Interviewer: Which surface does the binder cover? Its target is an anti-sigma factor antagonist from Chlamydiota, possibly a single domain: MELREEKSGKAVIFFLKGRLDSTSSPEVEKRILEVIGEAIKHILLDFSALDYISSAGIRILVHCHKELEKKGGEIFLVSVPKPIENVLYITGFLPYFKIFEGKTQALEALSS

The starting antibody Fv is: VH: EVKLQQSGAELVKPGASVKLSCTASGFTLTNYIAHWVKQRPGQGLEWIGRIIIDFEWEKYDPKFQGKATITVDMYSNIAYLRLTSLTSEDTAVYYCGRSIRGSGVFLWGAGTTVTVSS VL: DIELTQSPSSVPVTLGESVSISCRSSTSLLDRSGNDLLYWFLQRPGQSPQLLIYYANNRASGVSDRFSGSGSGTDFTLRISRVEAGDFGVYYCLQGFSPPSTFGSGTKLEIK

Computed backbone of the complex, before any changes:
């Protein structure tokens, strides 16, 4: 798992590469929660290079989303590959995340 | 038999708090979503909120923020609704419901009547 | 919040007649999986609500085929053919698309 972050206005964008599974999820969660602790309310997760997501990966996405909601913020998923989208669909979590085709669309949603 | 058993009627004074229970029989709550719904006398249905139980992920209608708290005891298989600072506006029947993530199926409890009276 | 408008507010019906009830949503309820997240419930006098239709057009288990749901996007219809005594009560639509979930105001079906 490779995780990079970049700031874009009032949002932070995380780029996930590889596998989000029981091995990688704790570090990814820690990095996201640190950003939430810095008063950032809007987080974009770019899934374009994500190969796999497990139940452990979904659990940390939900946990981070809950923590952002407490601060009036939200997590957006960006550029979700079809295999990953299908996992979210099969597990029943697809409706609980806002998904955008790309960074531009997600950032526009924050401006409205 | 798969059902939701709700706690008995409550008669309470203004300013008090009450905690309503909803016990699952014939299934385990853990894999489900619990909902709470309010219906005032002669009025329609109002969604209060829900909890995705195994993730303990609550969501409320803004009208009920600060009024209502949804919790769950997964070992006892019980979902709860706590209402605080009760007023006459809180006099209603409160229903619990269960839904399944990724499915349209929904199961209702029989409701609990709360009467707030001075 | 998504607003659901039900019409009519009440409808007198003779036993054996057919009736249609409308529910209009302020925004599309069609999710990314192709499901319309609209539900129909019947509340008989003194009873809890009963699920009739989920995802706009799927009958719940044990529900008579006299009940049918149709529509997509923003406009939905519940049709009740050959009305029986047990069909009288208040019909509610509910959207599960975006929290807070919202009910329509109800349509009362009553004996003419």
């Amino acid at each position: 798992m490779e995780l990079r972050e970049e700031k874009s206005g009032k949002a932070v964008i995380f780029f996930l590469k590889g596998r989000l599974d029981s091995t990688s999820s704790p570090e990814v969660e820690k990095r996201i929660l640190e950003v939430i602790g810095e008063a950032i309310k809007h987080i974009l997760l770019d899934f374009s290079a994500l190969d796999y997501i497990s139940s452990a990966g979904i659990r940390i996405l939900v946990h981070c989303h809950k923590e952002l909601e407490k601060k009036g913020g939200e997590i957006f998923l960006v550029s979700v590959p079809k295999p990953i989208e299908n996992v979210l669909y099969i597990t029943g979590f697809l409706p609980y995340f806002k998904i955008f085709e790309g960074k531009t669309q997600a950032l526009e949603a924050l401006s409205s | 038999e798969v059902k939701l058993q709700q706690s008995g009627a409550e008669l309470v004074k203004p300013g008090a708090s009450v905690k309503l229970s909803c016990t699952a029989s014939g299934f385990t709550l853990t894999n489900y979503i619990a909902h709470w719904v309010k219906q005032r006398p002669g009025q329609g249905l109002e969604w209060i909120g829900r909890i995705i139980i195994d993730f303990e992920w609550e969501k409320y209608d803004p009208k009920f923020q600060g009024k209502a708290t949804i919790t769950v005891d997964m070992y006892s298989n019980i979902a709860y609704l706590r209402l605080t600072s009760l007023t006459s506006e809180d006099t209603a029947v409160y229903y619990c419901g269960r839904s399944i993530r990724g499915s349209g199926v929904f199961l209702w409890g029989a409701g609990t009547t709360v009467t707030v009276s001075s | 919040d998504i607003e659901l408008t039900q019409s009519p507010s009440s409808v007198p019906v003779t036993l054996g007649e057919s009736v249609s009830i409308s529910c209009r949503s302020s925004t599309s309820l069609l999710d990314r999986s192709g499901n319309d997240l609209l539900y129909w419930f019947l509340q008989r006098p003194g009873q809890s609500p009963q699920l009739l239709i989920y995802y706009a057009n799927n009958r719940a288990s044990g529900v008579s085929d006299r009940f049918s749901g149709s529509g997509s996007g923003t406009d939905f219809t519940l049709r009740i053919s050959r009305v029986e005594a047990g069909d009288f009560g208040v019909y509610y639509c509910l959207q599960g698309f975006s929290p807070p979930s919202t009910f329509g105001s109800g349509t009362k079906l009553e004996i003419k």

Designer: It covers a mostly helical patch. V62, F93 and Y96 offer greasy and aromatic surface, bordered by charged R59, K66, E69 and E85, with Y89 nearby. Those are target residues; binder residues carry HC or LC for heavy or light chain, numbered sequentially along each. All structures, and all verdicts on whether binding rises, falls or holds, are computed rather than measured. Each mutant is compared with the reference, the best design so far.

Interviewer: HC F55 rests against R59, V62 and F93, its backbone hydrogen-bonded to K66. LC N57 has no stable contact. Does HC F55Y + LC N57S favour binding or disfavour it?

Designer: Favours it, by prediction, so this becomes the reference. The tyrosine keeps the same contacts and the serine makes none. An added hydroxyl may suit a greasy patch with a charged rim, but neither change is isolated.

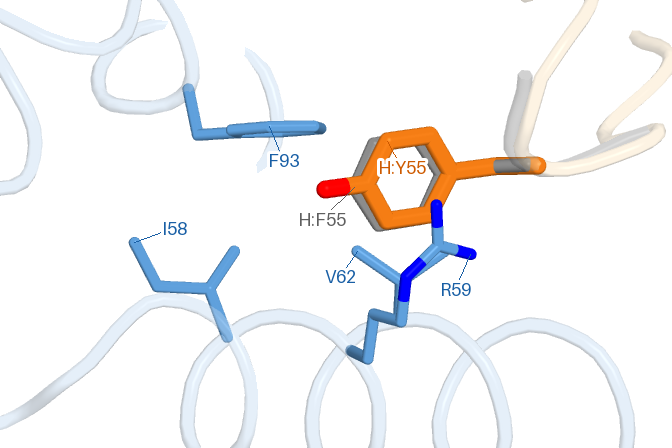
HC F55Y beside target I58, R59, V62 and F93, with the old side chain gray, the new orange and the target blue. The close-ups each come from a single predicted structure, whose polar contacts are dashed; the text goes by what most predictions agree on, which may be fewer bonds.

Interviewer: HC R50 grazes Y96, and HC Y55 lies against R59, V62 and F93. Any binding penalty from HC R50K + HC Y55V?

Designer: Yes, a predicted penalty. The lysine packs against Y96 and hydrogen-bonds to it, but the valine loses R59. A short side chain may cover too little of this patch.

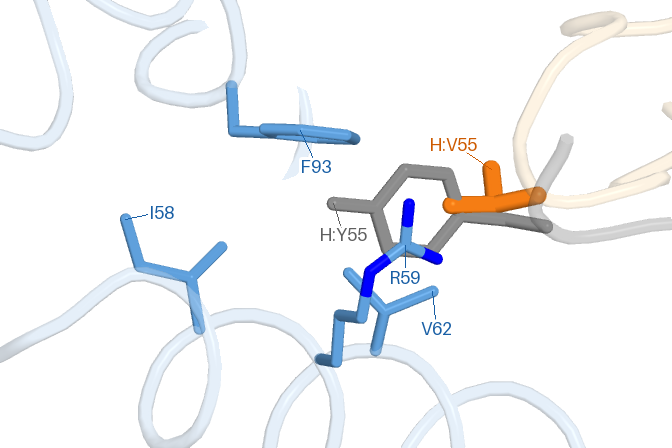
HC Y55V with target I58, R59, V62 and F93.

Interviewer: LC S101 makes no steady contact. Suppose LC S101D were introduced. What would happen to binding?

Designer: It would probably weaken. The aspartate makes none either, so the contacts offer no explanation.

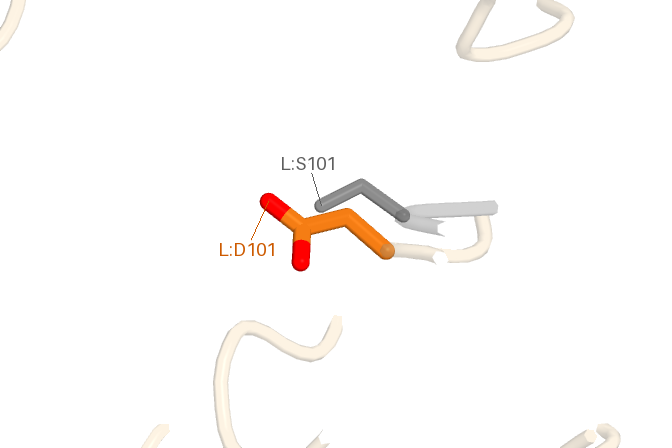
LC S101D, with no target residue close enough to draw.

Interviewer: HC F106, in CDR-H3, also stays off the target. Does HC F106D favour binding or disfavour it?

Designer: It strongly disfavours it in the prediction, and no reliable pose emerges. Replacing a ring with a charge might unsettle the loop in this design.

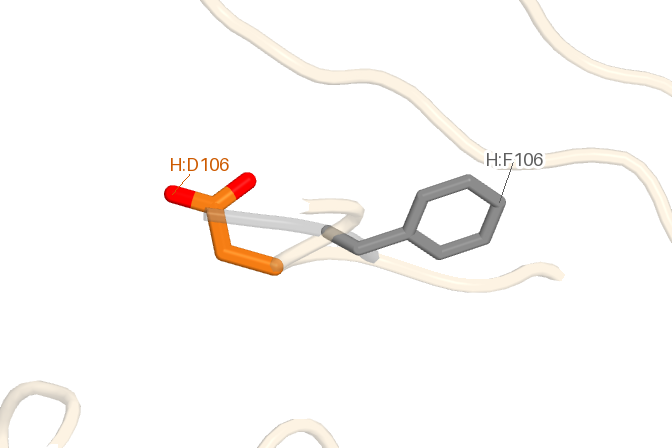
HC F106D, with no target residue in range.

Interviewer: HC D54 brushes R59, next to HC Y55 on its patch. Any penalty from HC D54Y + HC Y55W?

Designer: A large one is predicted, with the binder's placement uncertain. Two bulkier residues may crowd CDR-H2, and a negative charge near R59 disappears.

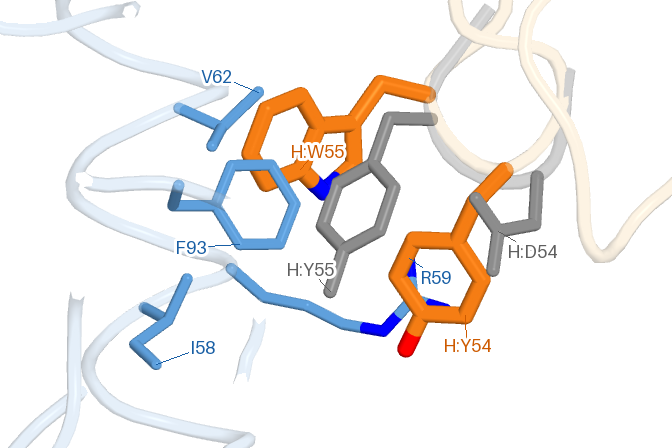
HC D54Y + HC Y55W overlaid on the reference pose, near target R59, V62 and F93.

Interviewer: Besides HC Y55 on that patch, HC G102 skims G92 and LC S33 touches Y89. LC R32 forms salt bridges with E85 and E101 and leans on I99. What would HC Y55M + HC G102S + LC R32S + LC S33T do?

Designer: Binding would probably weaken sharply, and no dependable complex is modelled. Losing both the ring and the positive charge could be costly, though the blame can't be divided.

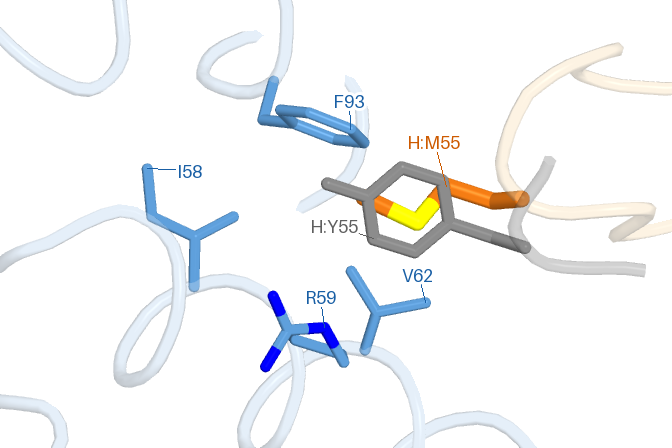
HC Y55M with target I58, R59, V62 and F93.

Interviewer: HC I100 has no lasting contact. Does HC I100P favour binding or disfavour it?

Designer: Disfavours it, as modelled. The proline stays off the target, while neighbouring HC R101 loses its packing against Y96. Proline restricts the backbone and may shift the loop, although that link is uncertain.

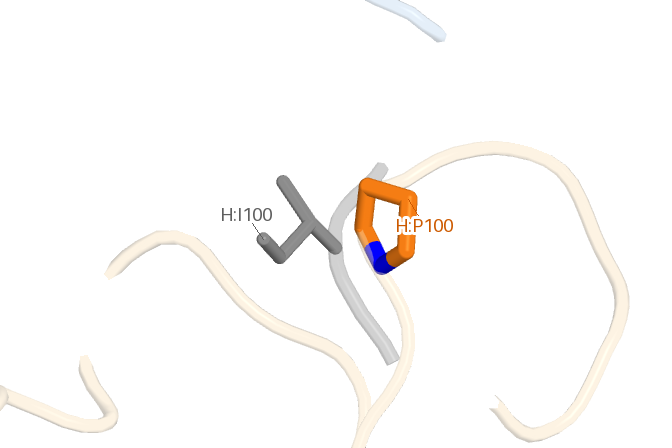
HC I100P, with no target residue near enough to show.

Interviewer: HC W57 spans V62, H65, K66, E69 and Y96 and hydrogen-bonds to E69, while HC Y55 shares V62 with it. Any penalty from HC Y55E + HC W57Y?

Designer: Yes, a heavy predicted penalty, without a trustworthy pose. Glutamate would put a charge against greasy V62 and F93, and tyrosine can't match tryptophan's breadth. Either could matter.

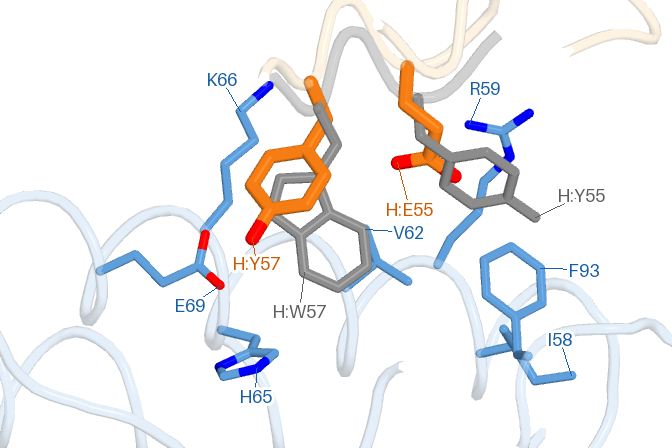
HC Y55E + HC W57Y overlaid on the reference pose, near target V62, H65, K66, E69 and F93.

Interviewer: HC R101 hydrogen-bonds to the T91 backbone and lies along G92, F93 and Y96. HC G102 just reaches G92. Suppose HC R101L + HC G102H were introduced?

Designer: Binding would probably fall steeply, and the pose is unresolved. Leucine's side chain can't donate that hydrogen bond, and histidine may not fit where glycine sits.

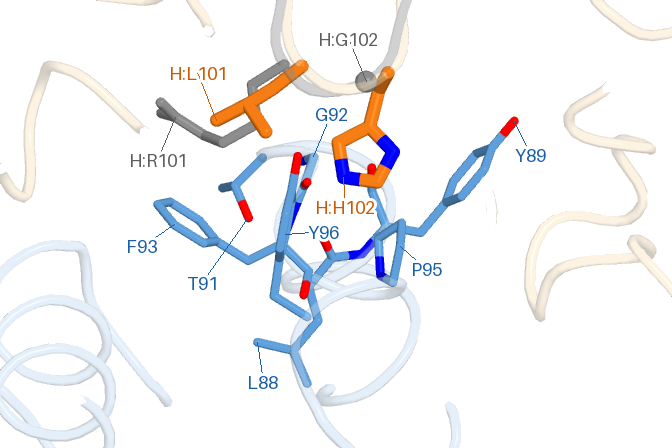
HC R101L + HC G102H overlaid on the reference pose, near target T91, G92, F93 and Y96.

Interviewer: HC I52 rests on Y96, HC S99 has no steady partner, and HC Y55 and HC R101 flank F93. Does HC I52L + HC Y55F + HC S99E + HC R101K favour binding?

Designer: It is predicted to disfavour it greatly, leaving no credible pose. Phenylalanine already fits in the starting design, so suspicion falls on the other changes. Lysine, for instance, keeps arginine's charge but lacks its flat, hydrogen-bonding tip.

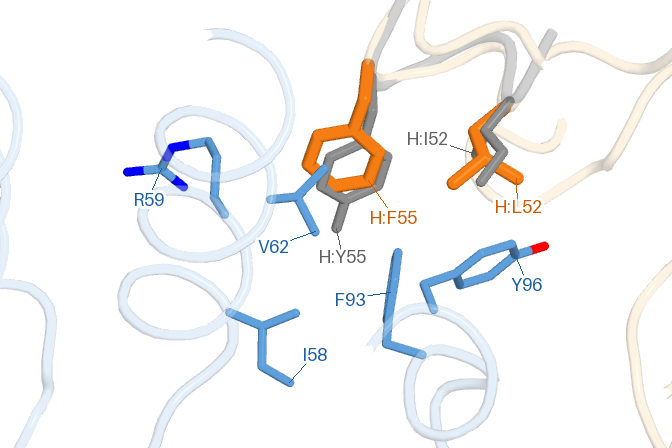
HC I52L + HC Y55F with target R59, V62, F93 and Y96.

Interviewer: HC I33 grazes Y96, the HC E56 backbone bonds to K66, LC R32 pairs with E85 and E101, and LC N35 brushes Y89. Any penalty from HC I33R + HC E56D + LC R32P + LC N35S?

Designer: A severe one is expected, and the binder can't be placed with confidence. Proline can't form the salt bridges and may distort CDR-L1, though the other changes could contribute.

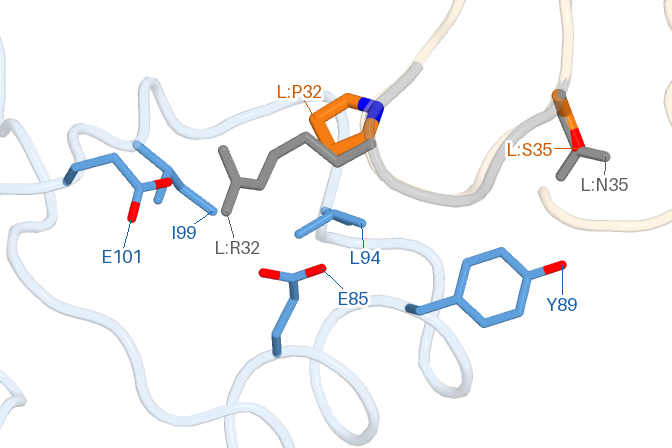
LC R32P + LC N35S overlaid on the reference pose, near target E85, Y89, I99 and E101.

Interviewer: HC I33 is at the edge of Y96 and LC S33 touches Y89. HC G104 and LC S101 have no stable contacts. What would HC I33V + HC G104P + LC S33I + LC S101D do to binding?

Designer: It would likely improve, and this is the new reference. The isoleucine reaches L94 as well as Y89, plausibly covering more greasy surface. The valine still grazes Y96, and the other two stay clear. No change can claim the credit, and LC S101D is carried along despite its earlier setback.

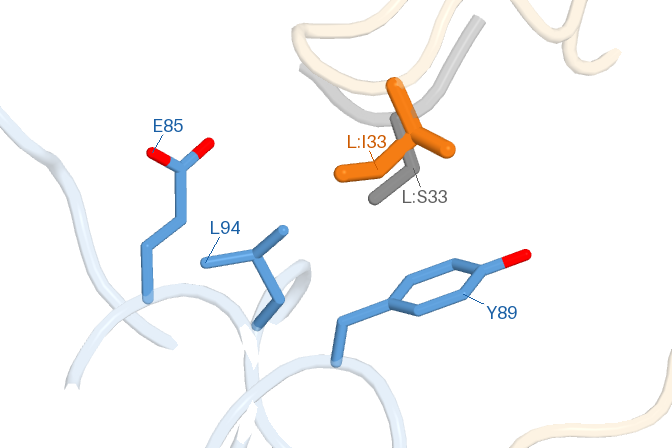
LC S33I with target E85, Y89 and L94.

Interviewer: LC R32 still bridges E85 and E101 and leans on I99. Does LC R32N alone favour binding or disfavour it?

Designer: Disfavours it, by prediction. Asparagine manages a hydrogen bond to E85 but loses both salt bridges and the I99 contact. This acidic corner appears to prefer a long, positive side chain.

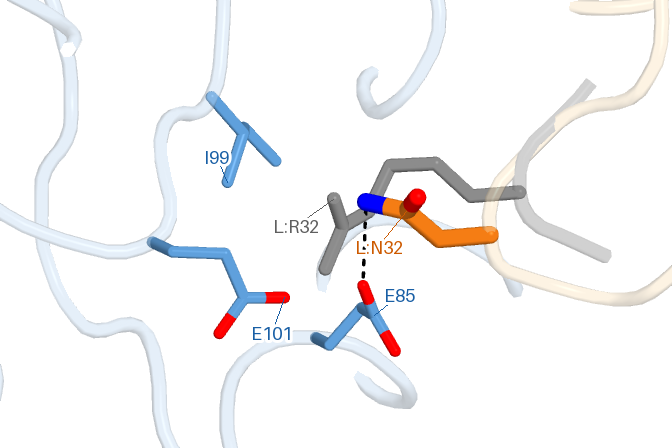
LC R32N with target E85, I99 and E101.

Interviewer: Neither LC L37 nor LC A56 holds a contact. Any penalty from LC L37F + LC A56G?

Designer: None predicted, and no bonus either, so the reference stays. The phenylalanine reaches P95 while the glycine stays away. The added contact may be worth little, or be offset by the glycine.

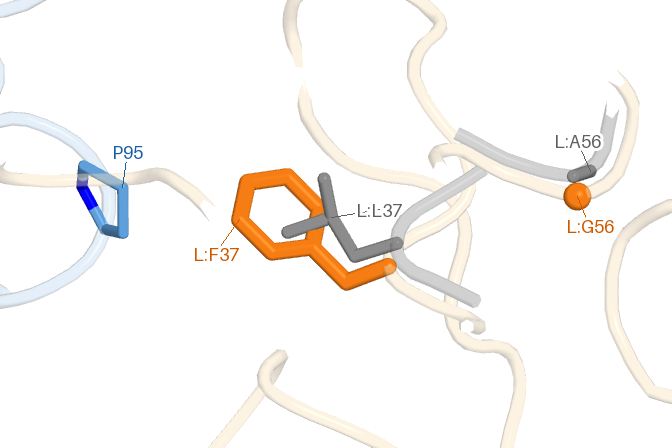
LC L37F + LC A56G with target P95.

Interviewer: HC I100 remains off the target. Suppose HC I100P were introduced into the present reference?

Designer: Binding would likely improve, and the change is kept. The proline again makes no contact and HC R101 again loses Y96, so contacts don't explain the reversal. CDR-H3 now also carries HC P104, and the two prolines may shape the loop differently together.

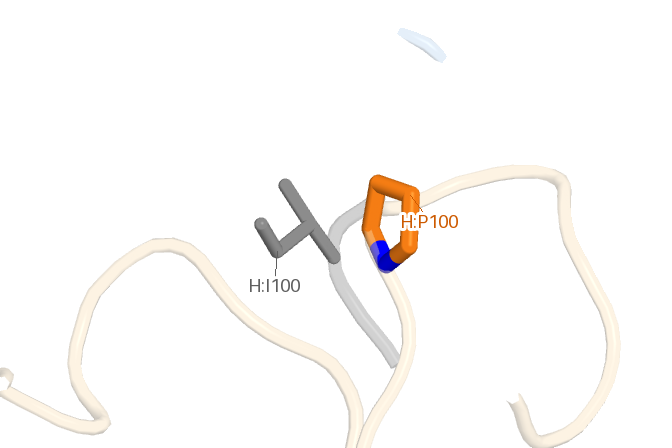
HC I100P, with no target residue within drawing distance.

Interviewer: HC V33 and HC S103 skim Y96, HC Y55 covers R59, V62 and F93, and LC N35 now hydrogen-bonds to Y89. Does HC V33L + HC Y55W + HC S103T + LC N35S favour binding?

Designer: It strongly disfavours it, as computed. Yet the tryptophan adds I58, and the leucine, HC R50 and HC R101 all pack against Y96, which the threonine still skims. The serine loses the Y89 bond. That loss or crowding may be responsible; more contacts needn't mean a better fit.

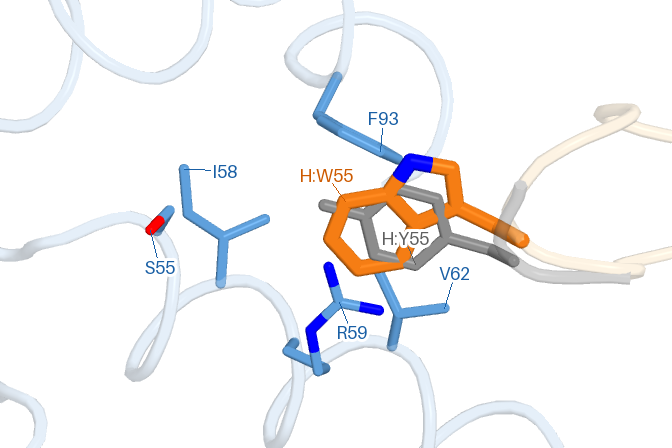
HC Y55W with target S55, I58, R59, V62 and F93.

Interviewer: HC I53 and HC F106 both lack steady contacts. Any penalty from HC I53V + HC F106D?

Designer: None; it's a predicted bonus, and both are kept. Neither new residue engages the target, but HC W57 gains F97 and HC R101 regains Y96, suggesting the loops settle differently. The valine or the intervening changes may explain why the aspartate is now accommodated.

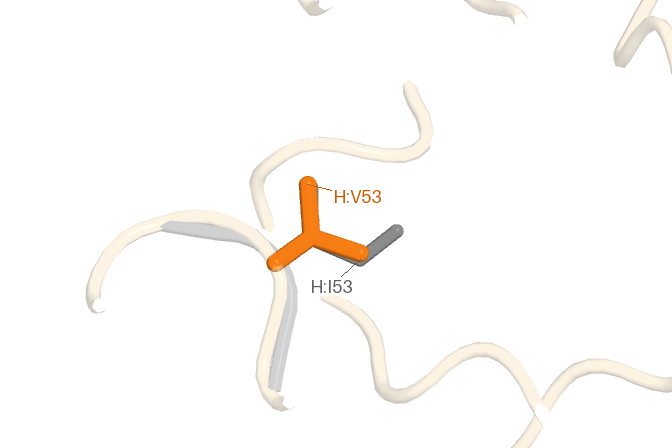
HC I53V, with no target residue close enough to draw.

Interviewer: Which design comes out best overall?

Designer: That last mutant, predicted to bind far better than the start, with a confidently modelled interface. It carries HC I33V + HC I53V + HC F55Y + HC I100P + HC G104P + HC F106D + LC S33I + LC N57S + LC S101D, and reads: VH: EVKLQQSGAELVKPGASVKLSCTASGFTLTNYVAHWVKQRPGQGLEWIGRIIVDYEWEKYDPKFQGKATITVDMYSNIAYLRLTSLTSEDTAVYYCGRSPRGSPVDLWGAGTTVTVSS VL: DIELTQSPSSVPVTLGESVSISCRSSTSLLDRIGNDLLYWFLQRPGQSPQLLIYYASNRASGVSDRFSGSGSGTDFTLRISRVEAGDFGVYYCLQGFSPPDTFGSGTKLEIK

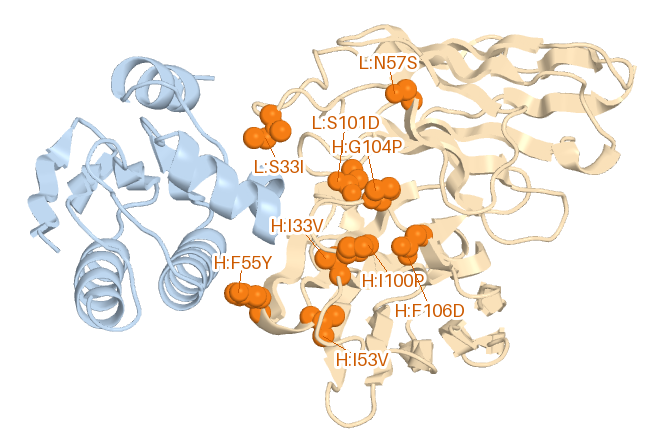
The final complex, target pale blue and binder pale orange, with side chains that differ from the start as orange spheres.

Interviewer: So what does this target want from a binder?

Designer: The predictions favour aromatic cover from CDR-H2: tyrosine at HC 55 over R59, V62 and F93, and tryptophan at HC 57 stretching from V62 to F97. Around them, HC I52 rests on Y96, HC K59 pairs with E69, and the HC E56 backbone bonds to K66.

In CDR-H3 they favour arginine at HC 101 for the T91 backbone, and glycine at HC 102, whose backbone bonds to G92 and Y96 in the final model. In CDR-L1 they favour arginine at LC 32 for E85 and E101, hydrophobic isoleucine at LC 33 against Y89 and L94, and asparagine at LC 35 bonding to Y89.

They argue against giving up either arginine, or putting small, charged or oversized residues at HC 55, though most of that evidence comes from combined changes. Positions away from the target need judging in context, since the same change can hurt one design and help another.